# Substitutions in an antibody Fv modelled against a Paenibacillus larvae glycosyltransferase

The target was a glycosyltransferase family 2 protein from Paenibacillus larvae, possibly a single domain of it.

Target sequence: MEHPLVSVVIPAYNRPHTLKIAIDSVLEQTYPNIEIIICDDSSNNEVQQMLEAAYLQSYPQIKYHKNEKNLFLENWHKCFGLASGEYINYLMDDDVFHKEKISKMLYFLTK

Starting Fv, with heavy (HC) and light (LC) chains each numbered sequentially: VH: EVQLVESGGGLVQPGGSLRLSCAASGFDINNYPVHWVRQAPGKGLEWVGWIFAGGDRTDYADSVKGRFTISADTSKNTAYLQMNSLRAEDTAVYYCAREFAPFDYWGQGTLVTVSS VL: DIQMTQSPSSLSASVGDRVTITCRASQDIKKLLAWYQQKPGKAPKLLIYSASTLASGVPSRFSGSGSGTDFTLTISSLQPEDFATYYCQQQTPTSSTFGQGTKVEIK

All structures and binding effects described here were predicted by computation, and none was measured.

## HC R57K

With HC R57K, the modelled complex seemed about as tightly bound as the starting design, which remained the baseline. In CDR-H2, lysine lay against target Ile21 just as arginine had. Both offer a long aliphatic stem, which probably mattered more than the charged tip.

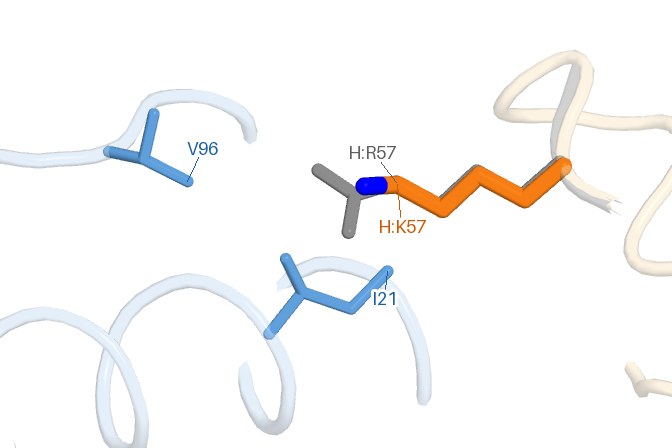
HC R57K near target Ile21 and Val96, with the old side chain gray, the new one orange and target residues blue. Throughout, dashed lines are the polar contacts of just the one model drawn; the discussion ignores those that don't recur across predictions.

## HC N31D and F100R, LC S50F and P93N

This set, compared with the baseline, was predicted to reduce affinity sharply, and it yielded no reliable pose. HC Phe100 in CDR-H3 had packed against target Glu46, Gln49 and Met50, while LC Ser50 had hydrogen-bonded to the backbone of target Ala53. LC Pro93 had met target Asp24, and HC Asn31 had grazed target His17. Added charge or bulk may have disrupted these contacts, but no single substitution could be blamed.

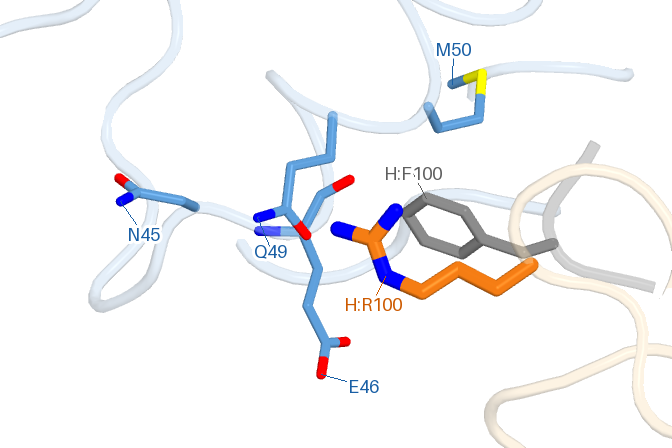
HC F100R, laid onto the baseline pose, near target Glu46, Gln49 and Met50.

## HC W50L, F100R and A101L, LC P93D

Together, these substitutions greatly weakened predicted binding and left the pose uncertain. Arginine again brought charge near target Met50, and leucine enlarged HC Ala101, which had rested on target Ala53. LC Asp93 risked repelling target Asp24, whereas HC Trp50 had only brushed target His17. The individual effects were not separable.

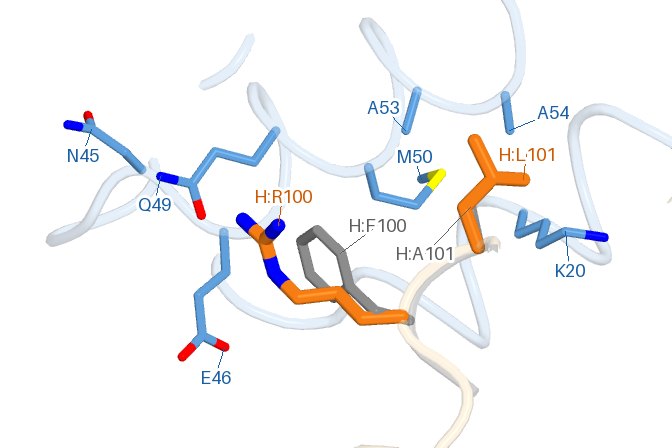
HC F100R and A101L, laid onto the baseline pose, near target Glu46, Met50 and Ala53.

## LC L32F

Engineered into the baseline, LC L32F markedly loosened predicted binding. Leu32 in CDR-L1 had packed on target Ala54, but phenylalanine gave no dependable pose. A rigid ring may have fitted poorly so close to the target helix.

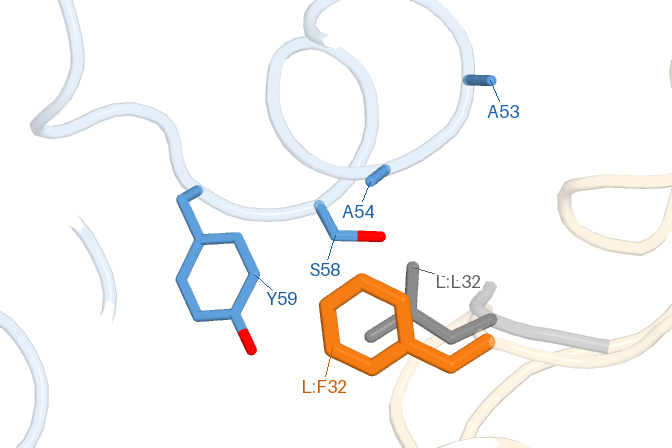
LC L32F, laid onto the baseline pose, near target Ala54, Ser58 and Tyr59.

## HC P102V

When the binder took on HC P102V, its predicted engagement with the target was enhanced, and this design became the baseline. Neither residue at this CDR-H3 position touched the target steadily, although LC Leu32 gained contact with target Tyr59. The benefit was presumably indirect, perhaps because removing the proline ring let the loop settle differently.

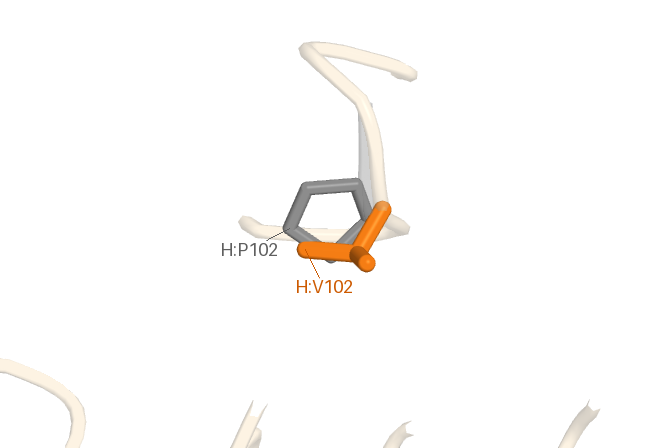
HC P102V, with no target residue close enough to be drawn.

## HC A101G

With HC A101G, the binder was predicted to grip the target far worse, and no convincing pose emerged. Ala101 had only lightly touched target Met50, Ala53 and Ala54, which hardly explained so large a loss. Glycine may have made this particular version of CDR-H3 too flexible.

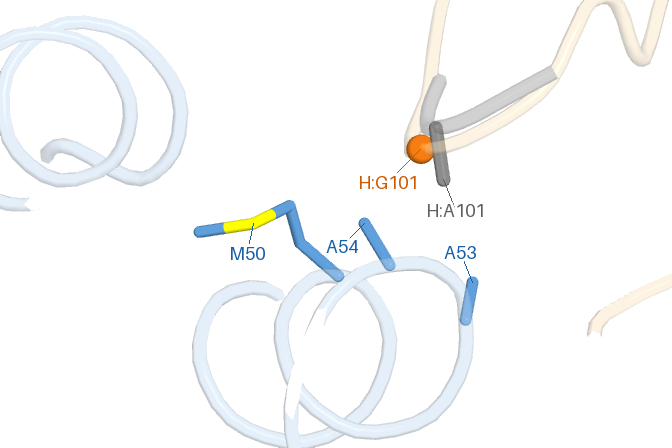
HC A101G near target Met50, Ala53 and Ala54.

## HC Y32T

With HC Y32T, the modelled complex seemed just as tightly bound, and the baseline stood. Tyr32 in CDR-H1 had hydrogen-bonded to target Glu46, whereas the shorter threonine made no lasting contact. That bond appeared dispensable, possibly because water could readily replace it.

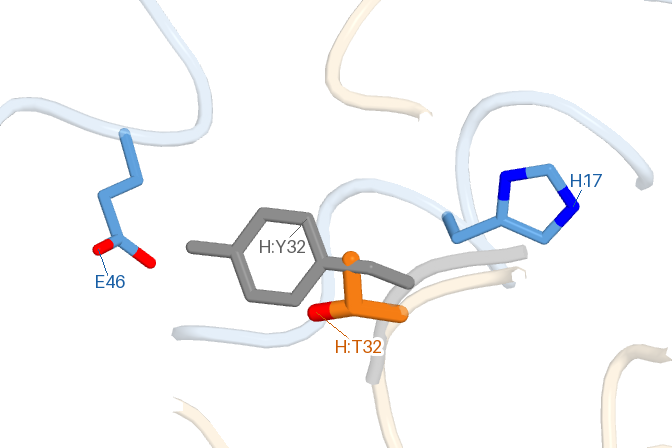
HC Y32T near target His17 and Glu46.

## HC N31T, A101G and F103L, LC K30Y

Relative to the baseline, this combination was predicted to reduce affinity severely, without a trustworthy pose. LC Lys30 had lain along target Ser58 and Tyr59, while HC Asn31 had made little contact and HC Phe103 no steady contact. Because HC A101G alone had been similarly damaging, the result said little about the other substitutions.

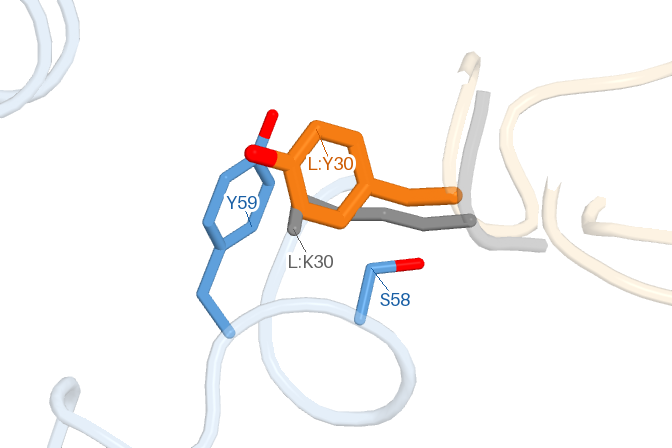
LC K30Y, laid onto the baseline pose, near target Ser58 and Tyr59.

## LC S50Y

LC S50Y weakened predicted binding drastically and left the pose unresolved. Ser50 in CDR-L2 had hydrogen-bonded to the backbone of target Ala53. Tyrosine also carries a hydroxyl, but beyond a ring that probably could not fit so near the helix.

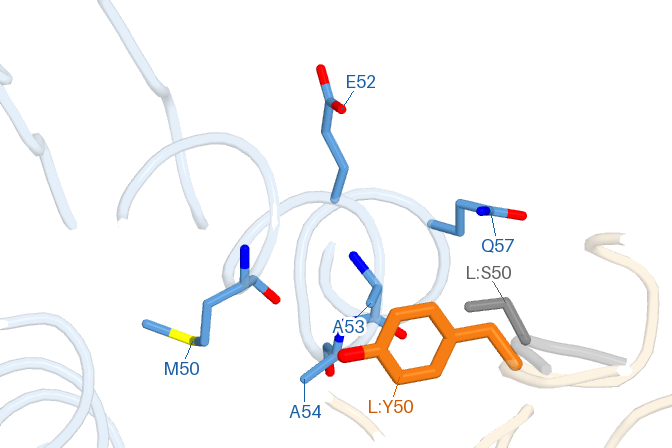
LC S50Y, laid onto the baseline pose, near target Ala53, Ala54 and Gln57.

## LC L32F with HC Val102 present

Introduced into the current baseline, LC L32F again greatly loosened predicted binding and gave no reliable pose. Leu32 had by now been nestled against target Ala54, Ser58 and Tyr59. The altered CDR-H3 had apparently not made this site more hospitable to a ring.

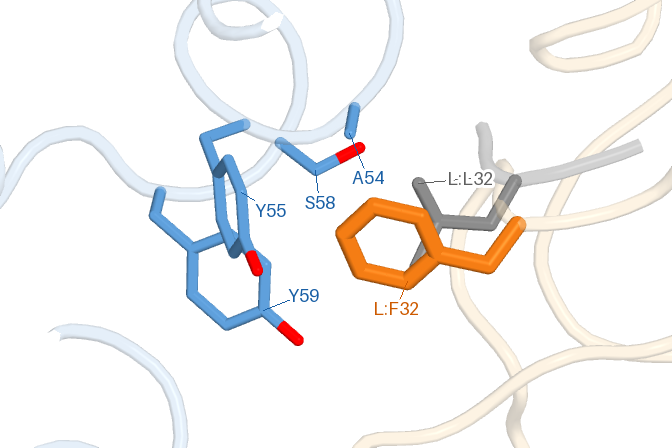
LC L32F near target Ala54, Ser58 and Tyr59.

## HC F100L

Once the binder carried HC F100L, its predicted engagement was enhanced, and the substitution joined the baseline. Leucine kept the contacts with target Glu46 and Met50 and exchanged Gln49 for Pro16. HC Tyr32 now packed on target Pro16 and Glu46, and HC Arg98 formed a salt bridge with that glutamate. Meanwhile, HC Arg57, LC Leu32 and LC Pro93 lost touch with target Ile21, Tyr59 and Asp24, respectively. The smaller hydrophobic side chain may have let the heavy chain sit closer to target Glu46.

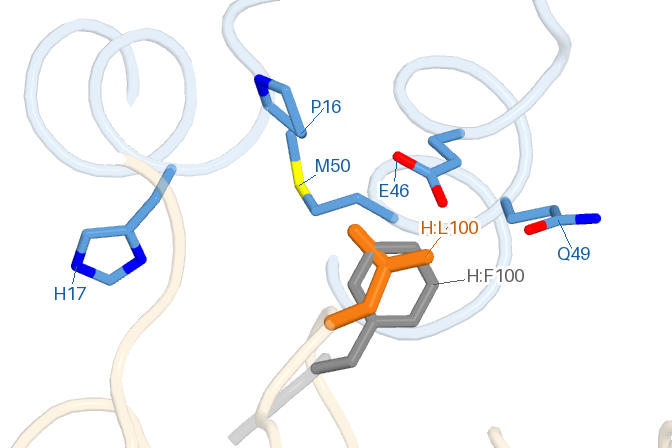
HC F100L near target Pro16, Glu46, Gln49 and Met50.

## LC Y49R

With LC Y49R, the binder was predicted to grip the target worse than the baseline did. This framework tyrosine had covered target Glu52 and Ala53, but arginine retained only Ala53. No salt bridge to the glutamate appeared, suggesting that charge was a poor exchange for the ring's flat surface.

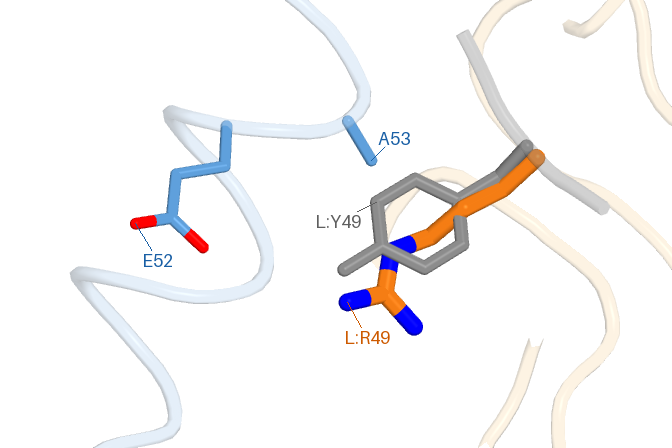
LC Y49R near target Glu52 and Ala53.

## LC L32Y

With LC L32Y, the modelled complex seemed much more loosely bound. Like leucine, tyrosine packed on target Ala54, and it added a hydrogen bond to that residue's backbone and contact with target Tyr59. However, LC Lys30 traded its packing on target Ser58 and Tyr59 for a hydrogen bond to the latter, and HC Phe52 lost target Ile21. The ring seemed to gain local contacts by displacing the rest of the interface.

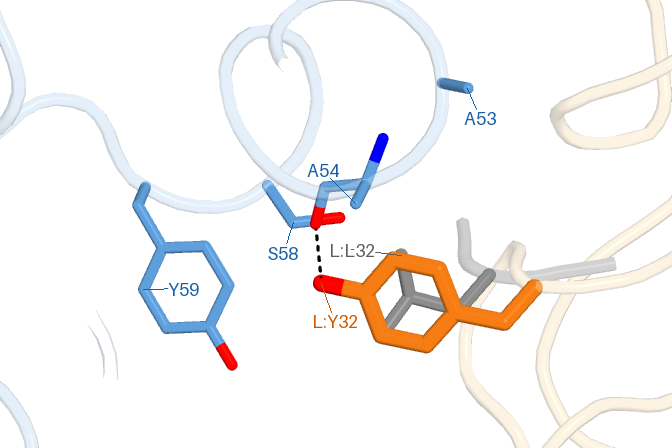
LC L32Y near target Ala54, Ser58 and Tyr59.

## HC F52R, LC K30I, K31N and Y49F

Against the baseline, these substitutions were predicted to reduce affinity steeply, with no credible pose. HC Phe52 had covered target His17, Thr18 and Ile21, a partly hydrophobic patch that arginine might suit poorly. The LC lysines had engaged the target loop around Ser58, and LC Tyr49 had lain over target Glu52 and Ala53. With all of them changed at once, the cause remained open.

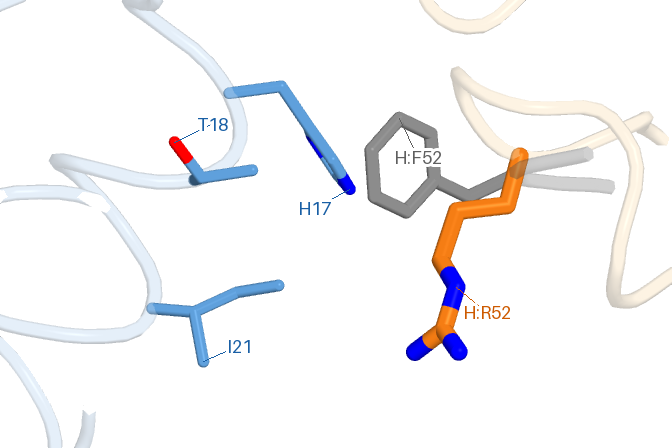
HC F52R near target His17, Thr18 and Ile21.

## HC N31T, Y32K, R98S and A101W

This group weakened predicted binding severely and produced no dependable pose. It replaced HC Tyr32 and Arg98, both partners of target Glu46, along with the peripheral HC Asn31. It also put tryptophan where the small HC Ala101 had met target Met50. Crowding was a plausible but unisolated cause.

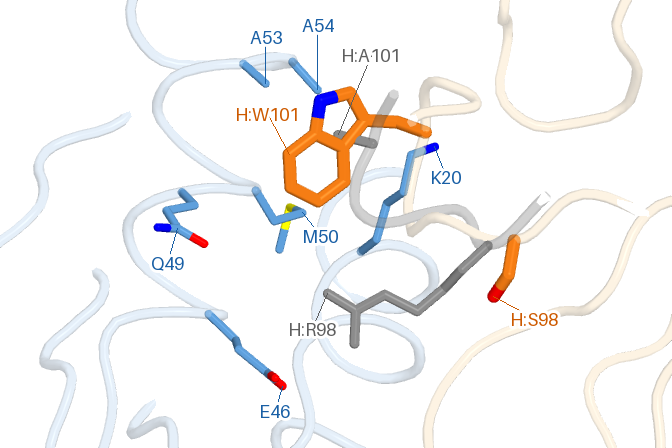
HC A101W and R98S near target Glu46, Met50 and Ala53.

## HC Y32F

Engineered into the baseline, HC Y32F preserved predicted binding and was not adopted. Phenylalanine still packed on target Pro16 and Glu46 but could not hydrogen-bond to the glutamate. As with threonine, the tyrosine hydroxyl appeared unnecessary.

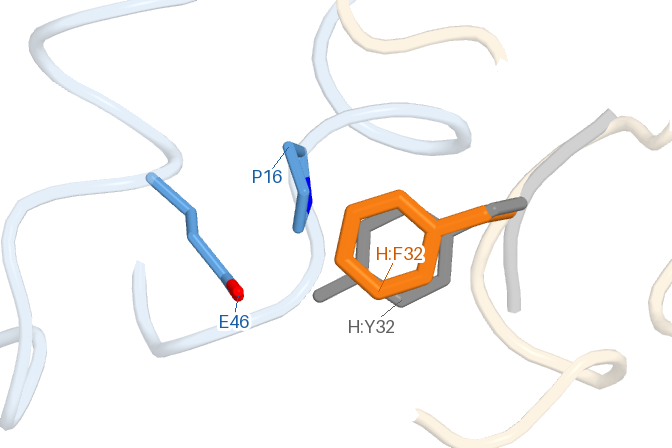
HC Y32F near target Pro16 and Glu46.

## HC W50L, LC L32A, Y49W and S52T

When the binder took on this set, its predicted engagement was impaired. LC Ala32 no longer reached target Ala54, and LC Trp49 kept target Ala53 while exchanging Glu52 for Gln49. The faint contacts of HC Trp50 with target His17 and LC Ser52 with target Gln57 vanished. Elsewhere, HC Phe52, HC Ala101 and LC Lys30 lost target Ile21, Met50 and Ser58, respectively. This broad loss of packing probably explained the decline, although no single substitution was isolated.

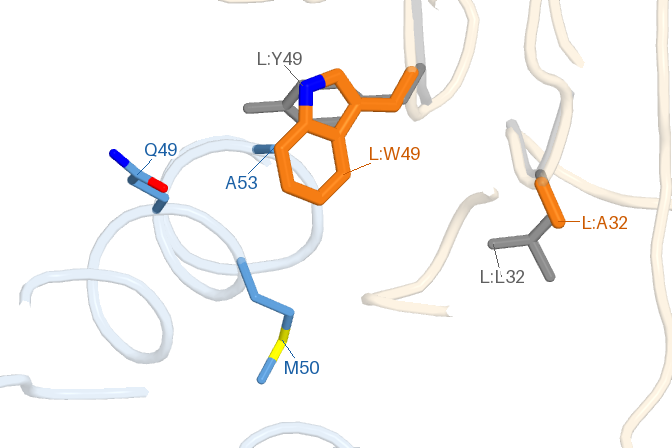
LC Y49W and L32A near target Gln49, Met50 and Ala53, with the baseline binder laid onto the new pose.

## HC Y32F, A101G and F103L, LC Q91Y

With these substitutions, the binder was predicted to grip the target better, and all were carried forward. LC Tyr91 in CDR-L3 kept the glutamine's hydrogen bond to the backbone of target Ala53. HC Phe32 retained only its packing on target Glu46, HC Gly101 merely skimmed the helix around target Met50, and HC Leu103, like its predecessor, made no steady contact. HC Arg57, Leu100 and Val102 gained target Ile21, Gln49 and Ala53, respectively, while the HC Arg98 salt bridge and the LC Tyr49 contact with target Glu52 were lost.

No substitution could be credited alone. Glycine, previously damaging, was accommodated alongside HC Leu100 and LC Tyr91, suggesting that its effect depended on its neighbours.

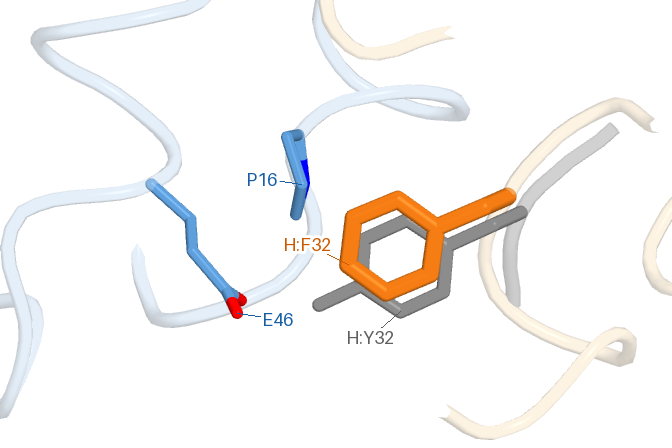
HC Y32F near target Pro16 and Glu46.

## The resulting design and the target's preferences

The best design combined HC Y32F, F100L, A101G, P102V and F103L with LC Q91Y. It had a confidently modelled interface and far stronger predicted binding than the starting Fv.

Final sequence: VH: EVQLVESGGGLVQPGGSLRLSCAASGFDINNFPVHWVRQAPGKGLEWVGWIFAGGDRTDYADSVKGRFTISADTSKNTAYLQMNSLRAEDTAVYYCARELGVLDYWGQGTLVTVSS VL: DIQMTQSPSSLSASVGDRVTITCRASQDIKKLLAWYQQKPGKAPKLLIYSASTLASGVPSRFSGSGSGTDFTLTISSLQPEDFATYYCQQYTPTSSTFGQGTKVEIK

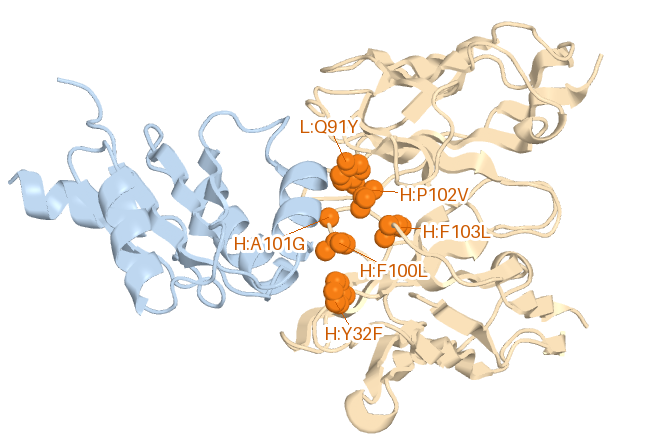
The final complex, with the target pale blue, the binder pale orange and side chains that differ from the start as orange spheres.

The predictions favored a compact CDR-H3 against the target helix spanning Glu46 to Ala54, with leucine at HC 100 and valine at HC 102. On the light chain, they favored a medium aliphatic residue at position 32 against target Ala54, tyrosine at 49 over target Ala53, and a small polar residue at 50, which finally hydrogen-bonded to target Gln57. Either glutamine or tyrosine at LC 91 could bond to the target Ala53 backbone. HC Phe52 on target His17, Thr18 and Ile21, and LC Lys30 and Lys31 on the target Ser58 loop, flanked the interface, although none was varied alone.

HC 57 accepted either long basic side chain, and HC 32 needed no hydrogen bond to target Glu46. The predictions disfavored aromatic rings at LC 32 and 50 and arginine at LC 49, and they argued, only from combined substitutions, against arginine at HC 52 or 100 and bulk at HC 101. Glycine at HC 101 was tolerated only in the final combination.